# Swapping side chains in an antibody against a Shewanella META domain

The starting design is an antibody Fv modelled against the helices and neighbouring loops of a META domain-containing protein from Shewanella. Every structure and outcome here is a computer prediction, with no laboratory measurement behind it.

Target: MIKHFLGAAAVIFSLSACQSHTAIDNSTSLIGSWHIESVLSEPTIDYSPAKLIFSENGQLNGNTSCNPFMGSYTFENNVLTLTPAGTTRKACIEALMTQEQKVMLAMPLVISASIAQGKLRLVDQNKKTIMVLSKLT

Starting design: VH: QVQLVQSGAEVKKPGASVKVSCKASGYDLTYDYIHWVRQAPGQGLEWMGRIFAANGITKYAPRLQDRVTMTRDTSTSTVYMELSSLRSEDTAVYYCARGGLSDGIYLDVWGQGTTVTVSS VL: DVVMTQSPLSLPVTLGQPASISCKSSQSLEYNDEYTFLNWFQQRPGQSPRRLIYKLSNRDSGVPDRFSGSGSGTDFTLKISRVEAEDVGVYYCMQNIQAPLTFGQGTRLEIK

The two are predicted to dock like this:
């Protein structure tokens, strides 16, 4: 009988293994550079340089598709807020210009994040996927 | 099933304005672009501009930017094109067409056209 | 602005014979040596424009395989291998590499 209660340790070990597929538990999981794979339910253009870079100091940088940008982010009480601030104003091909407007629109819609299967998923207040990103090495 | 339906024909005098509507059905317009293209009688196609429905941000053809205004009402899935200070050379059929990032939804669906006649 | 120049502007063709339409741009429509932002539209009498070909050579769904697009840089061609009665109309090339989007003058295809 006492040996059968020690079998509960295997159940606890199984729960630890499942944690590798759960939502982020703090902003540390965000740190780094992320390529934008989709925005507002559309795949990004194959050659797009669109990316977000999360720094430890709350700095958010990247490229909206044509122009580099600077801004900030906060992650408090599981709420993620992205605040783009300044961009350059160069011109690119029409496809990148139209995608850039979607990326710029998308960032302030984000309210939370999850990571699953190596992808970062950013969602709005209705849990609709706003962006999907992959880690850059 | 995806359709763009435009408002009916208009007859205007020089100096007036015209506002053409384009109503989308069968898809969600919100995060997509609508382009406007016009065609004078017996002439080719002229791109007038585009509007992003979600926030109303526009890009206009430089030749028309002082006279064209594009707006939207996402609650009715409708985009509008207004051309002011009309001249006889603005007599044309005006088309709306959808445009997204995907090639499958870029200028693939066009409205039926709206004839605008400007005459003295 | 990118200027698009088509030739010929009028193209009478015998049924079943090939047709070829030339389009030239005032600047390259190539991006990253991989993508060419050149499109072809057909406008049948009394109808709205219909996209036939996008990104140089890709046919839209439902476009017959007798239509083909080719070219590079600034020189482009639409070919119809065997013209049918339903092909009557005006054909436009269009560039979408940059705003403003611009069209060629159109080529009116007629059956002789």
């Amino acid at each position: 009988m006492i040996k059968h209660f020690l079998g509960a340790a295997a159940v606890i070990f199984s729960l630890s293994a499942c944690q590798s597929h759960t939502a982020i538990d703090n902003s540390t999981s965000l740190i780094g550079s992320w390529h934008i794979e989709s925005v507002l339910s559309e795949p990004t253009i194959d050659y797009s340089p669109a990316k977000l870079i999360f720094s430890e100091n709350g700095q958010l940088n990247g490229n909206t598709s044509c122009n580099p940008f600077m801004g900030s982010y906060t992650f408090e009480n599981n709420v993620l807020t992205l605040t783009p601030a300044g961009t350059t104003r160069k011109a690119c091909i029409e496809a990148l210009m139209t995608q850039e407007q979607k990326v710029m629109l998308a960032m302030p819609l984000v309210i939370s994040a999850s990571i699953a299967q190596g992808k970062l998923r950013l969602v709005d207040q209705n849990k609709k996927t706003i962006m999907v990103l992959s880690k850059l090495t | 099933q995806v359709q763009l339906v435009q408002s009916g024909a208009e007859v205007k005098k020089p100096g007036a304005s015209v506002k053409v509507s384009c109503k989308a059905s069968g898809y969600d317009l919100t995060y997509d672009y609508i382009h406007w293209v016009r065609q004078a009688p017996g002439q080719g196609l002229e791109w007038m501009g585009r509007i992003f429905a979600a926030n109303g941000i526009t890009k206009y053809a430089p030749r028309l930017q002082d006279r064209v205004t594009m707006t939207r009402d996402t609650s009715t899935s409708t985009v509008y094109m207004e051309l002011s200070s009309l001249r006889s050379e603005d007599t044309a059929v005006y088309y709306c067409a959808r445009g997204g990032l995907s090639d499958g939804i870029y200028l693939d669906v066009w409205g039926q056209g709206t004839t605008v006649t400007v005459s003295s | 602005d990118v200027v698009m120049t088509q030739s010929p502007l009028s193209l009478p063709v015998t049924l079943g014979q090939p047709a070829s339409i030339s389009c030239k741009s005032s600047q390259s429509l190539e991006y990253n040596d991989e993508y060419t932002f050149l499109n072809w539209f057909q406008q049948r009498p009394g109808q709205s424009p219909r996209r036939l070909i996008y990104k140089l050579s890709n046919r839209d769904s439902g476009v017959p395989d007798r239509f083909s697009g080719s070219g590079s840089g600034t020189d482009f061609t639409l070919k119809i291998s065997r013209v049918e009665a339903e092909d009557v109309g005006v054909y436009y090339c269009m560039q979408n590499i940059q705003a403003p989007l611009t069209f060629g003058q159109g080529t009116r295809l007629e059956i002789k």

Residues are numbered sequentially along each chain. Heavy-chain Tyr31, Tyr33 and Phe52 cover the target's helical face around Thr98, Gln101, Lys102 and Leu105. Heavy-chain Arg50 forms a salt bridge with target Glu94, and heavy-chain Leu101 lies between the helix and target Glu42. Light-chain Tyr31, Phe37 and Ile97 gather around target Ile93.

## Round 1: Heavy-chain 103

Heavy-chain Asp103→Gly comes out level with the start in the prediction. Neither residue holds a steady target contact, so the acid appears dispensable, although packing shifts elsewhere. The start remains the working design.

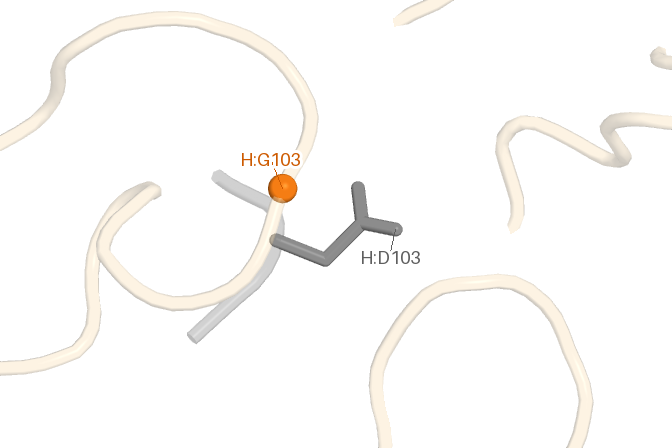
Heavy-chain Asp103→Gly, old side chain gray and new orange, with no target residue (blue in close-ups) near enough to draw. Throughout, dashed lines are the polar contacts of just the one model drawn; the discussion ignores those that don't recur across predictions.

## Round 2: Heavy-chain 52, light-chain 37

Heavy-chain Phe52→Ser with light-chain Phe37→Glu falls far behind, and the antibody can no longer be placed reliably. The heavy-chain ring covered target Gln101, Lys102 and Leu105, and the light-chain ring met target Tyr47 and Ile93. Polar replacements probably suit these largely nonpolar contacts poorly, though either swap could be responsible.

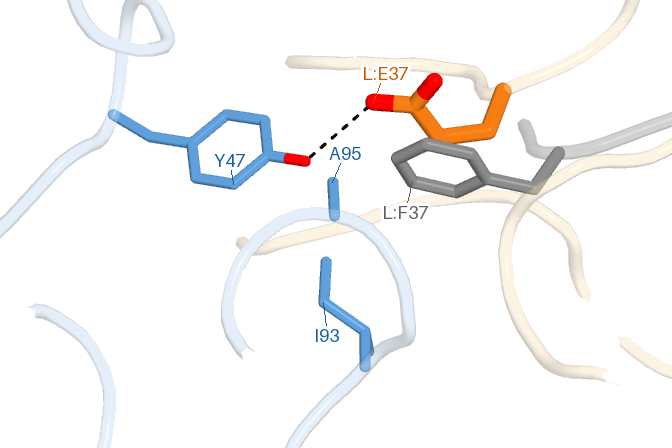
Light-chain Phe37→Glu beside target Tyr47, Ile93 and Ala95.

## Round 3: Light-chain 56

Light-chain Leu56→Ala leaves the prediction about even. Neither side chain steadily reaches the target, which may explain why trimming matters little. The swap is not kept.

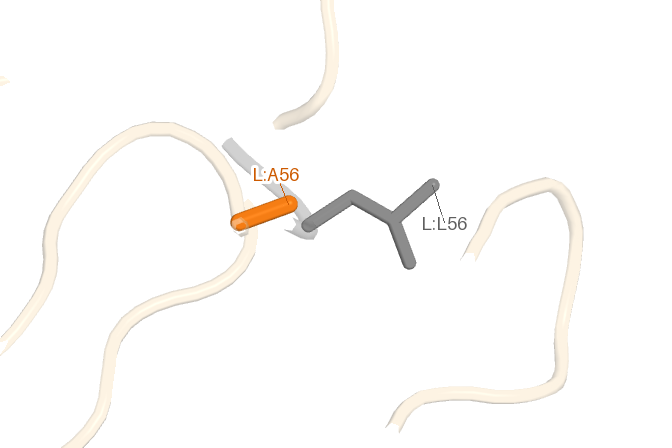
Light-chain Leu56→Ala, with no target residue in range.

## Round 4: Light-chain 99

Light-chain Ala99→Asn comes out far behind. Alanine only grazed target Glu94, yet asparagine leaves no dependable pose. That faint contact does not explain so large a loss.

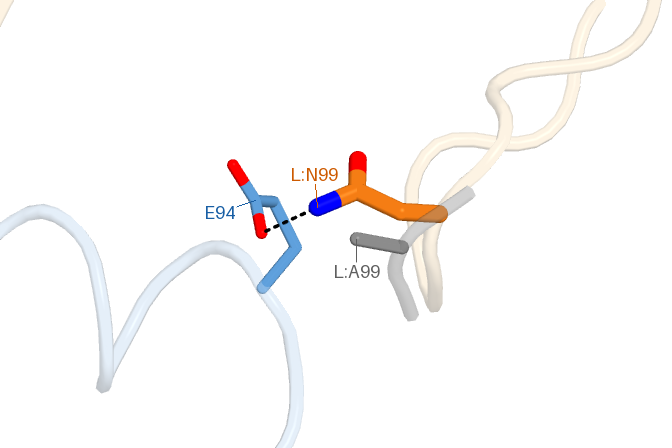
Light-chain Ala99→Asn near target Glu94.

## Round 5: Heavy-chain 33 and 103, light-chain 58

Together, heavy-chain Tyr33→Phe, heavy-chain Asp103→Gly and light-chain Asn58→Lys come out ahead, and all enter the working design. Without its hydroxyl, the ring gives up a hydrogen bond to the backbone of target Thr98, but rests against target Gln101 as well as Thr98 and Lys102. The other two positions make no lasting contact. Ring packing is a plausible cause, but it is not isolated.

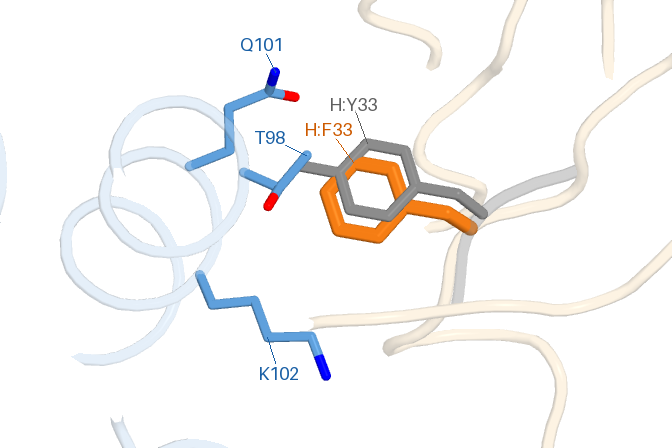
Heavy-chain Tyr33→Phe against target Thr98, Gln101 and Lys102.

## Round 6: Heavy-chain 101, light-chain 98

Heavy-chain Leu101→His plus light-chain Gln98→Arg roughly ties with the working design. Histidine preserves leucine's contacts and adds hydrogen bonds to target Glu42, Lys102 and the Pro43 backbone, while arginine merely brushes the target. The new bonds may only repay the cost of taking polar groups out of water. Neither swap is kept.

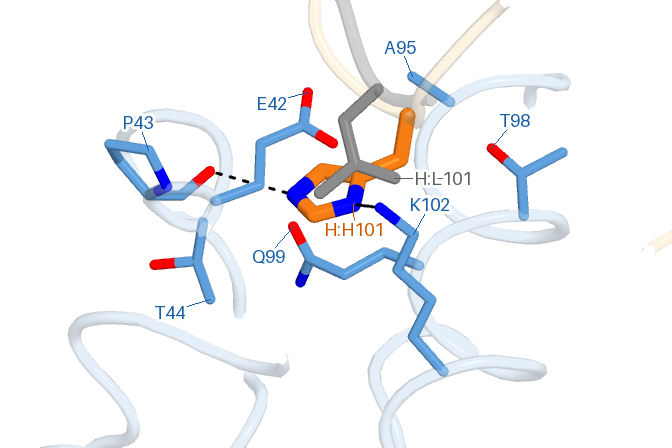
Heavy-chain Leu101→His among target Glu42, Pro43, Thr98, Gln99 and Lys102.

## Round 7: Heavy-chain 50, light-chain 31 and 97

Heavy-chain Arg50→Asn with light-chain Tyr31→Leu and Ile97→Leu lands far behind, without a trustworthy pose. Short, neutral asparagine cannot replace the salt bridge to target Glu94, and both light-chain swaps reshape the packing around target Ile93. Their separate costs are unknown.

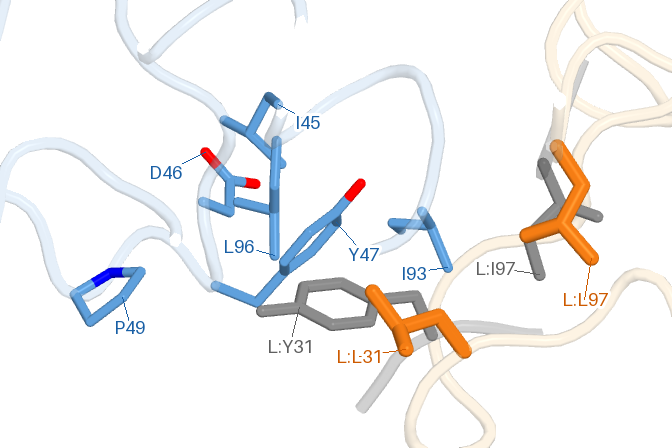
Light-chain Tyr31→Leu and Ile97→Leu around target Ile45, Ile93 and Leu96.

## Round 8: Heavy-chain 101, light-chain 35

Pairing heavy-chain Leu101→His with light-chain Tyr35→Arg puts the design far behind and leaves its placement uncertain. The tyrosine lay against target Ile45 and Asp46, hydrogen bonding to the latter's backbone. Since histidine was tolerated in round 6, suspicion falls on the arginine or the combination.

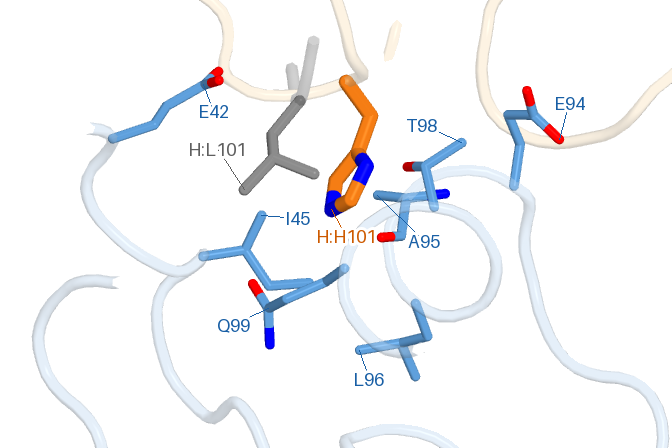
Heavy-chain Leu101→His near target Glu42, Thr98 and Gln99, with the variant laid onto the earlier design's pose.

## Round 9: Heavy-chain 52

Heavy-chain Phe52→Leu moves ahead in the prediction and joins the working design. Leucine keeps the contact with target Gln101 but releases Lys102 and Leu105, while heavy-chain Asp32 gains a salt bridge to target Lys102. A smaller, still hydrophobic side chain may give that lysine room to reach the acid.

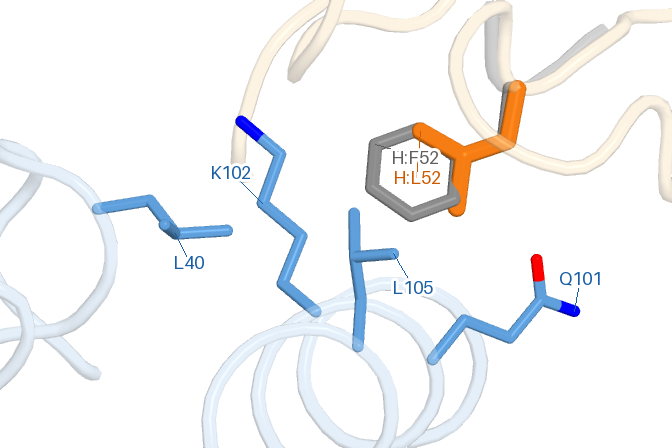
Heavy-chain Phe52→Leu beside target Gln101, Lys102 and Leu105.

## Round 10: Heavy-chain 32, light-chain 31

With heavy-chain Asp32→His and light-chain Tyr31→Met, the design drops far behind. Histidine removes a like-charge encounter with target Glu42 but forfeits the salt bridge to Lys102. Methionine holds target Ile45 and Ile93 but loses Leu96. These losses together seem to outweigh any relief from repulsion.

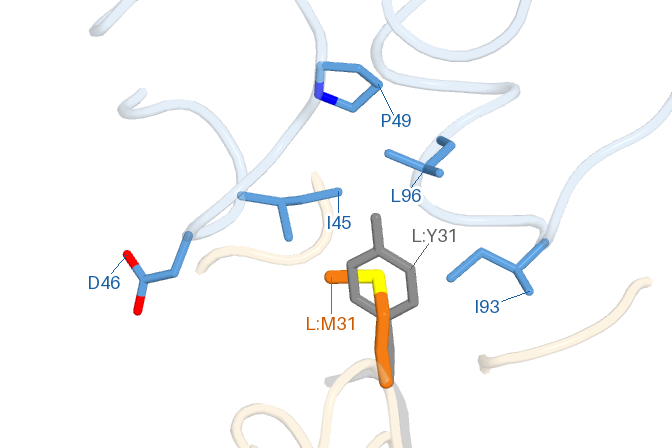
Light-chain Tyr31→Met near target Ile45, Ile93 and Leu96.

## Round 11: Heavy-chain 31 and 105

Heavy-chain Tyr31→Glu and Ile105→Gln come out behind. Glutamate gains a salt bridge to target Lys128 but loses the ring's contacts with Leu105 and Leu109. Glutamine adds a backbone hydrogen bond to target Glu42. Covering the target's leucines may be worth more than these polar gains.

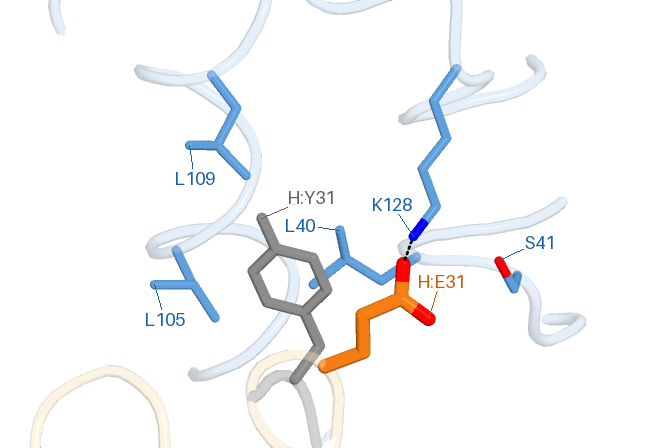
Heavy-chain Tyr31→Glu with target Leu40, Leu105, Leu109 and Lys128.

## Round 12: Heavy-chain 33 and 102, light-chain 35

Heavy-chain Phe33→Leu and Ser102→Glu, with light-chain Tyr35→Leu, finish behind. Heavy-chain Leu33 reaches only target Thr98, and the new glutamate sits near acidic target Asp46. Light-chain Leu35 loses tyrosine's packing and its hydrogen bond to the target backbone. The salt bridge to target Lys102 also disappears, leaving several possible causes.

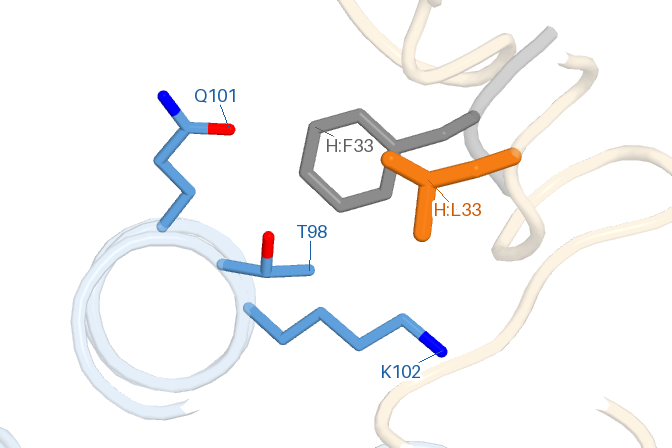
Heavy-chain Phe33→Leu facing target Thr98, Gln101 and Lys102.

## Round 13: Heavy-chain 104 and 105

Heavy-chain Gly104→Arg and Ile105→Lys pull ahead, and the working design takes both. Arginine has no steady target contact, and lysine only skims target Glu42, where isoleucine had packed. Elsewhere, heavy-chain Arg50 gains a hydrogen bond to target Gln101. Positive charge may complement the target's acidic loop, but direct contacts do not clearly explain the gain.

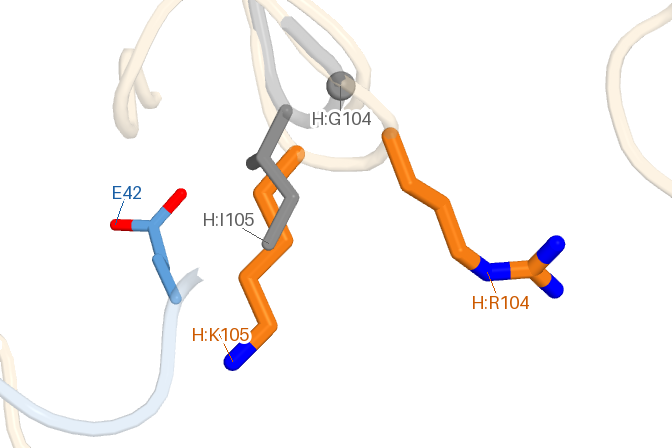
Heavy-chain Gly104→Arg and Ile105→Lys with target Glu42.

## Round 14: Heavy-chain 101, light-chain 98

Heavy-chain Leu101→Lys with light-chain Gln98→Lys falls behind in the prediction. Leucine spanned target Glu42, Thr98, Gln99 and Lys102, whereas its replacement meets only Glu42 and loses the backbone hydrogen bond. The light-chain position remains marginal. A positive charge may fit poorly so close to target Lys102.

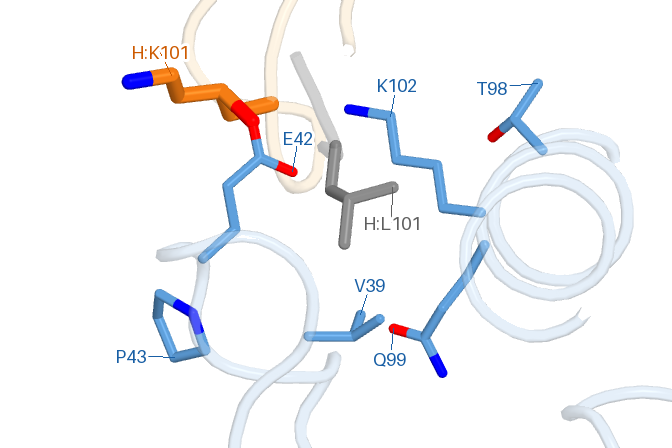
Heavy-chain Leu101→Lys among target Glu42, Thr98, Gln99 and Lys102.

## Round 15: Light-chain 35 and 99

Light-chain Tyr35→Ala and Ala99→Leu end up behind. Alanine contacts target Tyr47 instead of Ile45, leucine leans on target Glu94, and heavy-chain Arg50 loses its hydrogen bond to target Gln101. Either the missing ring or the added bulk could be unsettling the fit.

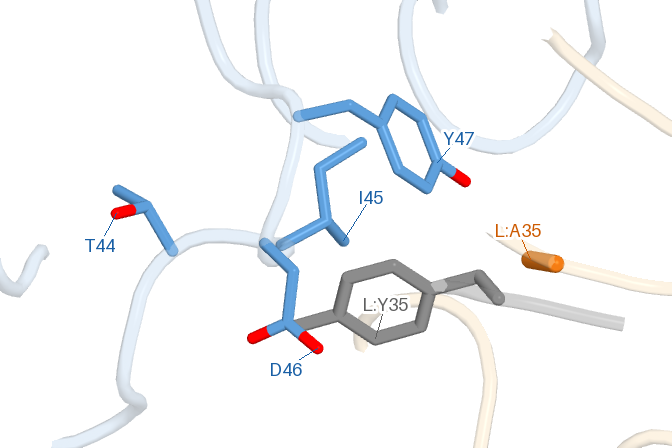
Light-chain Tyr35→Ala beside target Ile45, Asp46 and Tyr47.

## Round 16: Heavy-chain 33, light-chain 101

Heavy-chain Phe33→Leu with light-chain Leu101→Asn comes out behind. Heavy-chain Leu33 again misses target Gln101 and Lys102, while the asparagine loses a faint contact with target Glu94. The echo of round 12 suggests that the ring's reach matters, though neither round tests it alone.

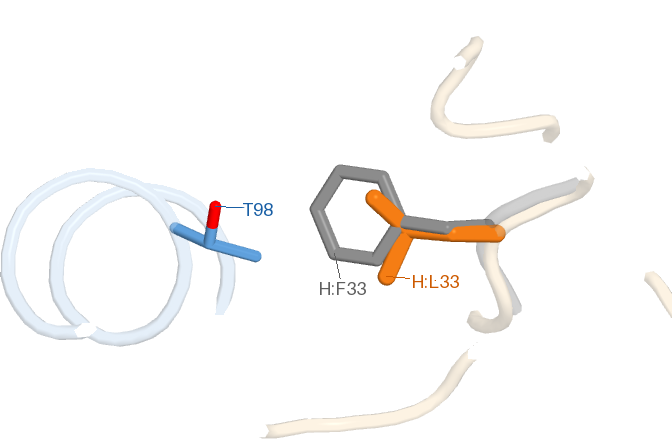
Heavy-chain Phe33→Leu near target Thr98, with the old binder laid onto the new pose.

## What this target wants

The best design comes from round 13 and stands far ahead of the start in the prediction. It carries heavy-chain Tyr33→Phe, Phe52→Leu, Asp103→Gly, Gly104→Arg and Ile105→Lys, plus light-chain Asn58→Lys.

Final design: VH: QVQLVQSGAEVKKPGASVKVSCKASGYDLTYDFIHWVRQAPGQGLEWMGRILAANGITKYAPRLQDRVTMTRDTSTSTVYMELSSLRSEDTAVYYCARGGLSGRKYLDVWGQGTTVTVSS VL: DVVMTQSPLSLPVTLGQPASISCKSSQSLEYNDEYTFLNWFQQRPGQSPRRLIYKLSKRDSGVPDRFSGSGSGTDFTLKISRVEAEDVGVYYCMQNIQAPLTFGQGTRLEIK

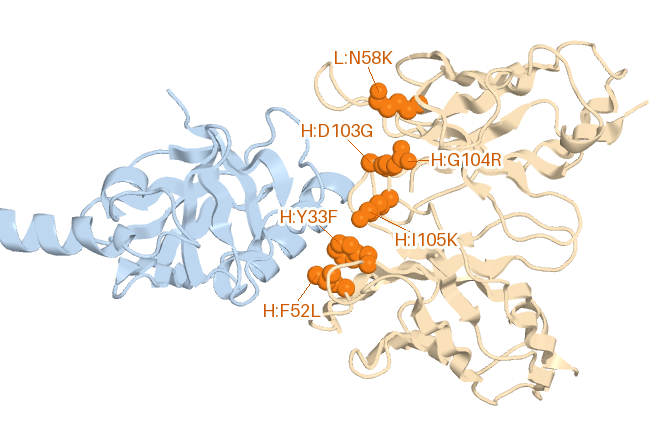
The final complex, target pale blue and binder pale orange, with side chains changed from the start as orange spheres.

On the target's helical face, the predictions favor aromatic rings at heavy-chain 31 and 33, the smaller leucine at heavy-chain 52, and leucine at heavy-chain 101 spanning helix and loop. Around target Ile45 and Ile93, they favor keeping light-chain Tyr31, Tyr35, Phe37 and Ile97.

Charge is favored in particular places: heavy-chain Asp32 opposite target Lys102, heavy-chain Arg50 opposite target Glu94, and a basic pair at heavy-chain 104 and 105.

Although most evidence comes from combined swaps, the predictions discourage breaking those salt bridges, placing asparagine at light-chain 99, or trading broad hydrophobic coverage for polar side chains.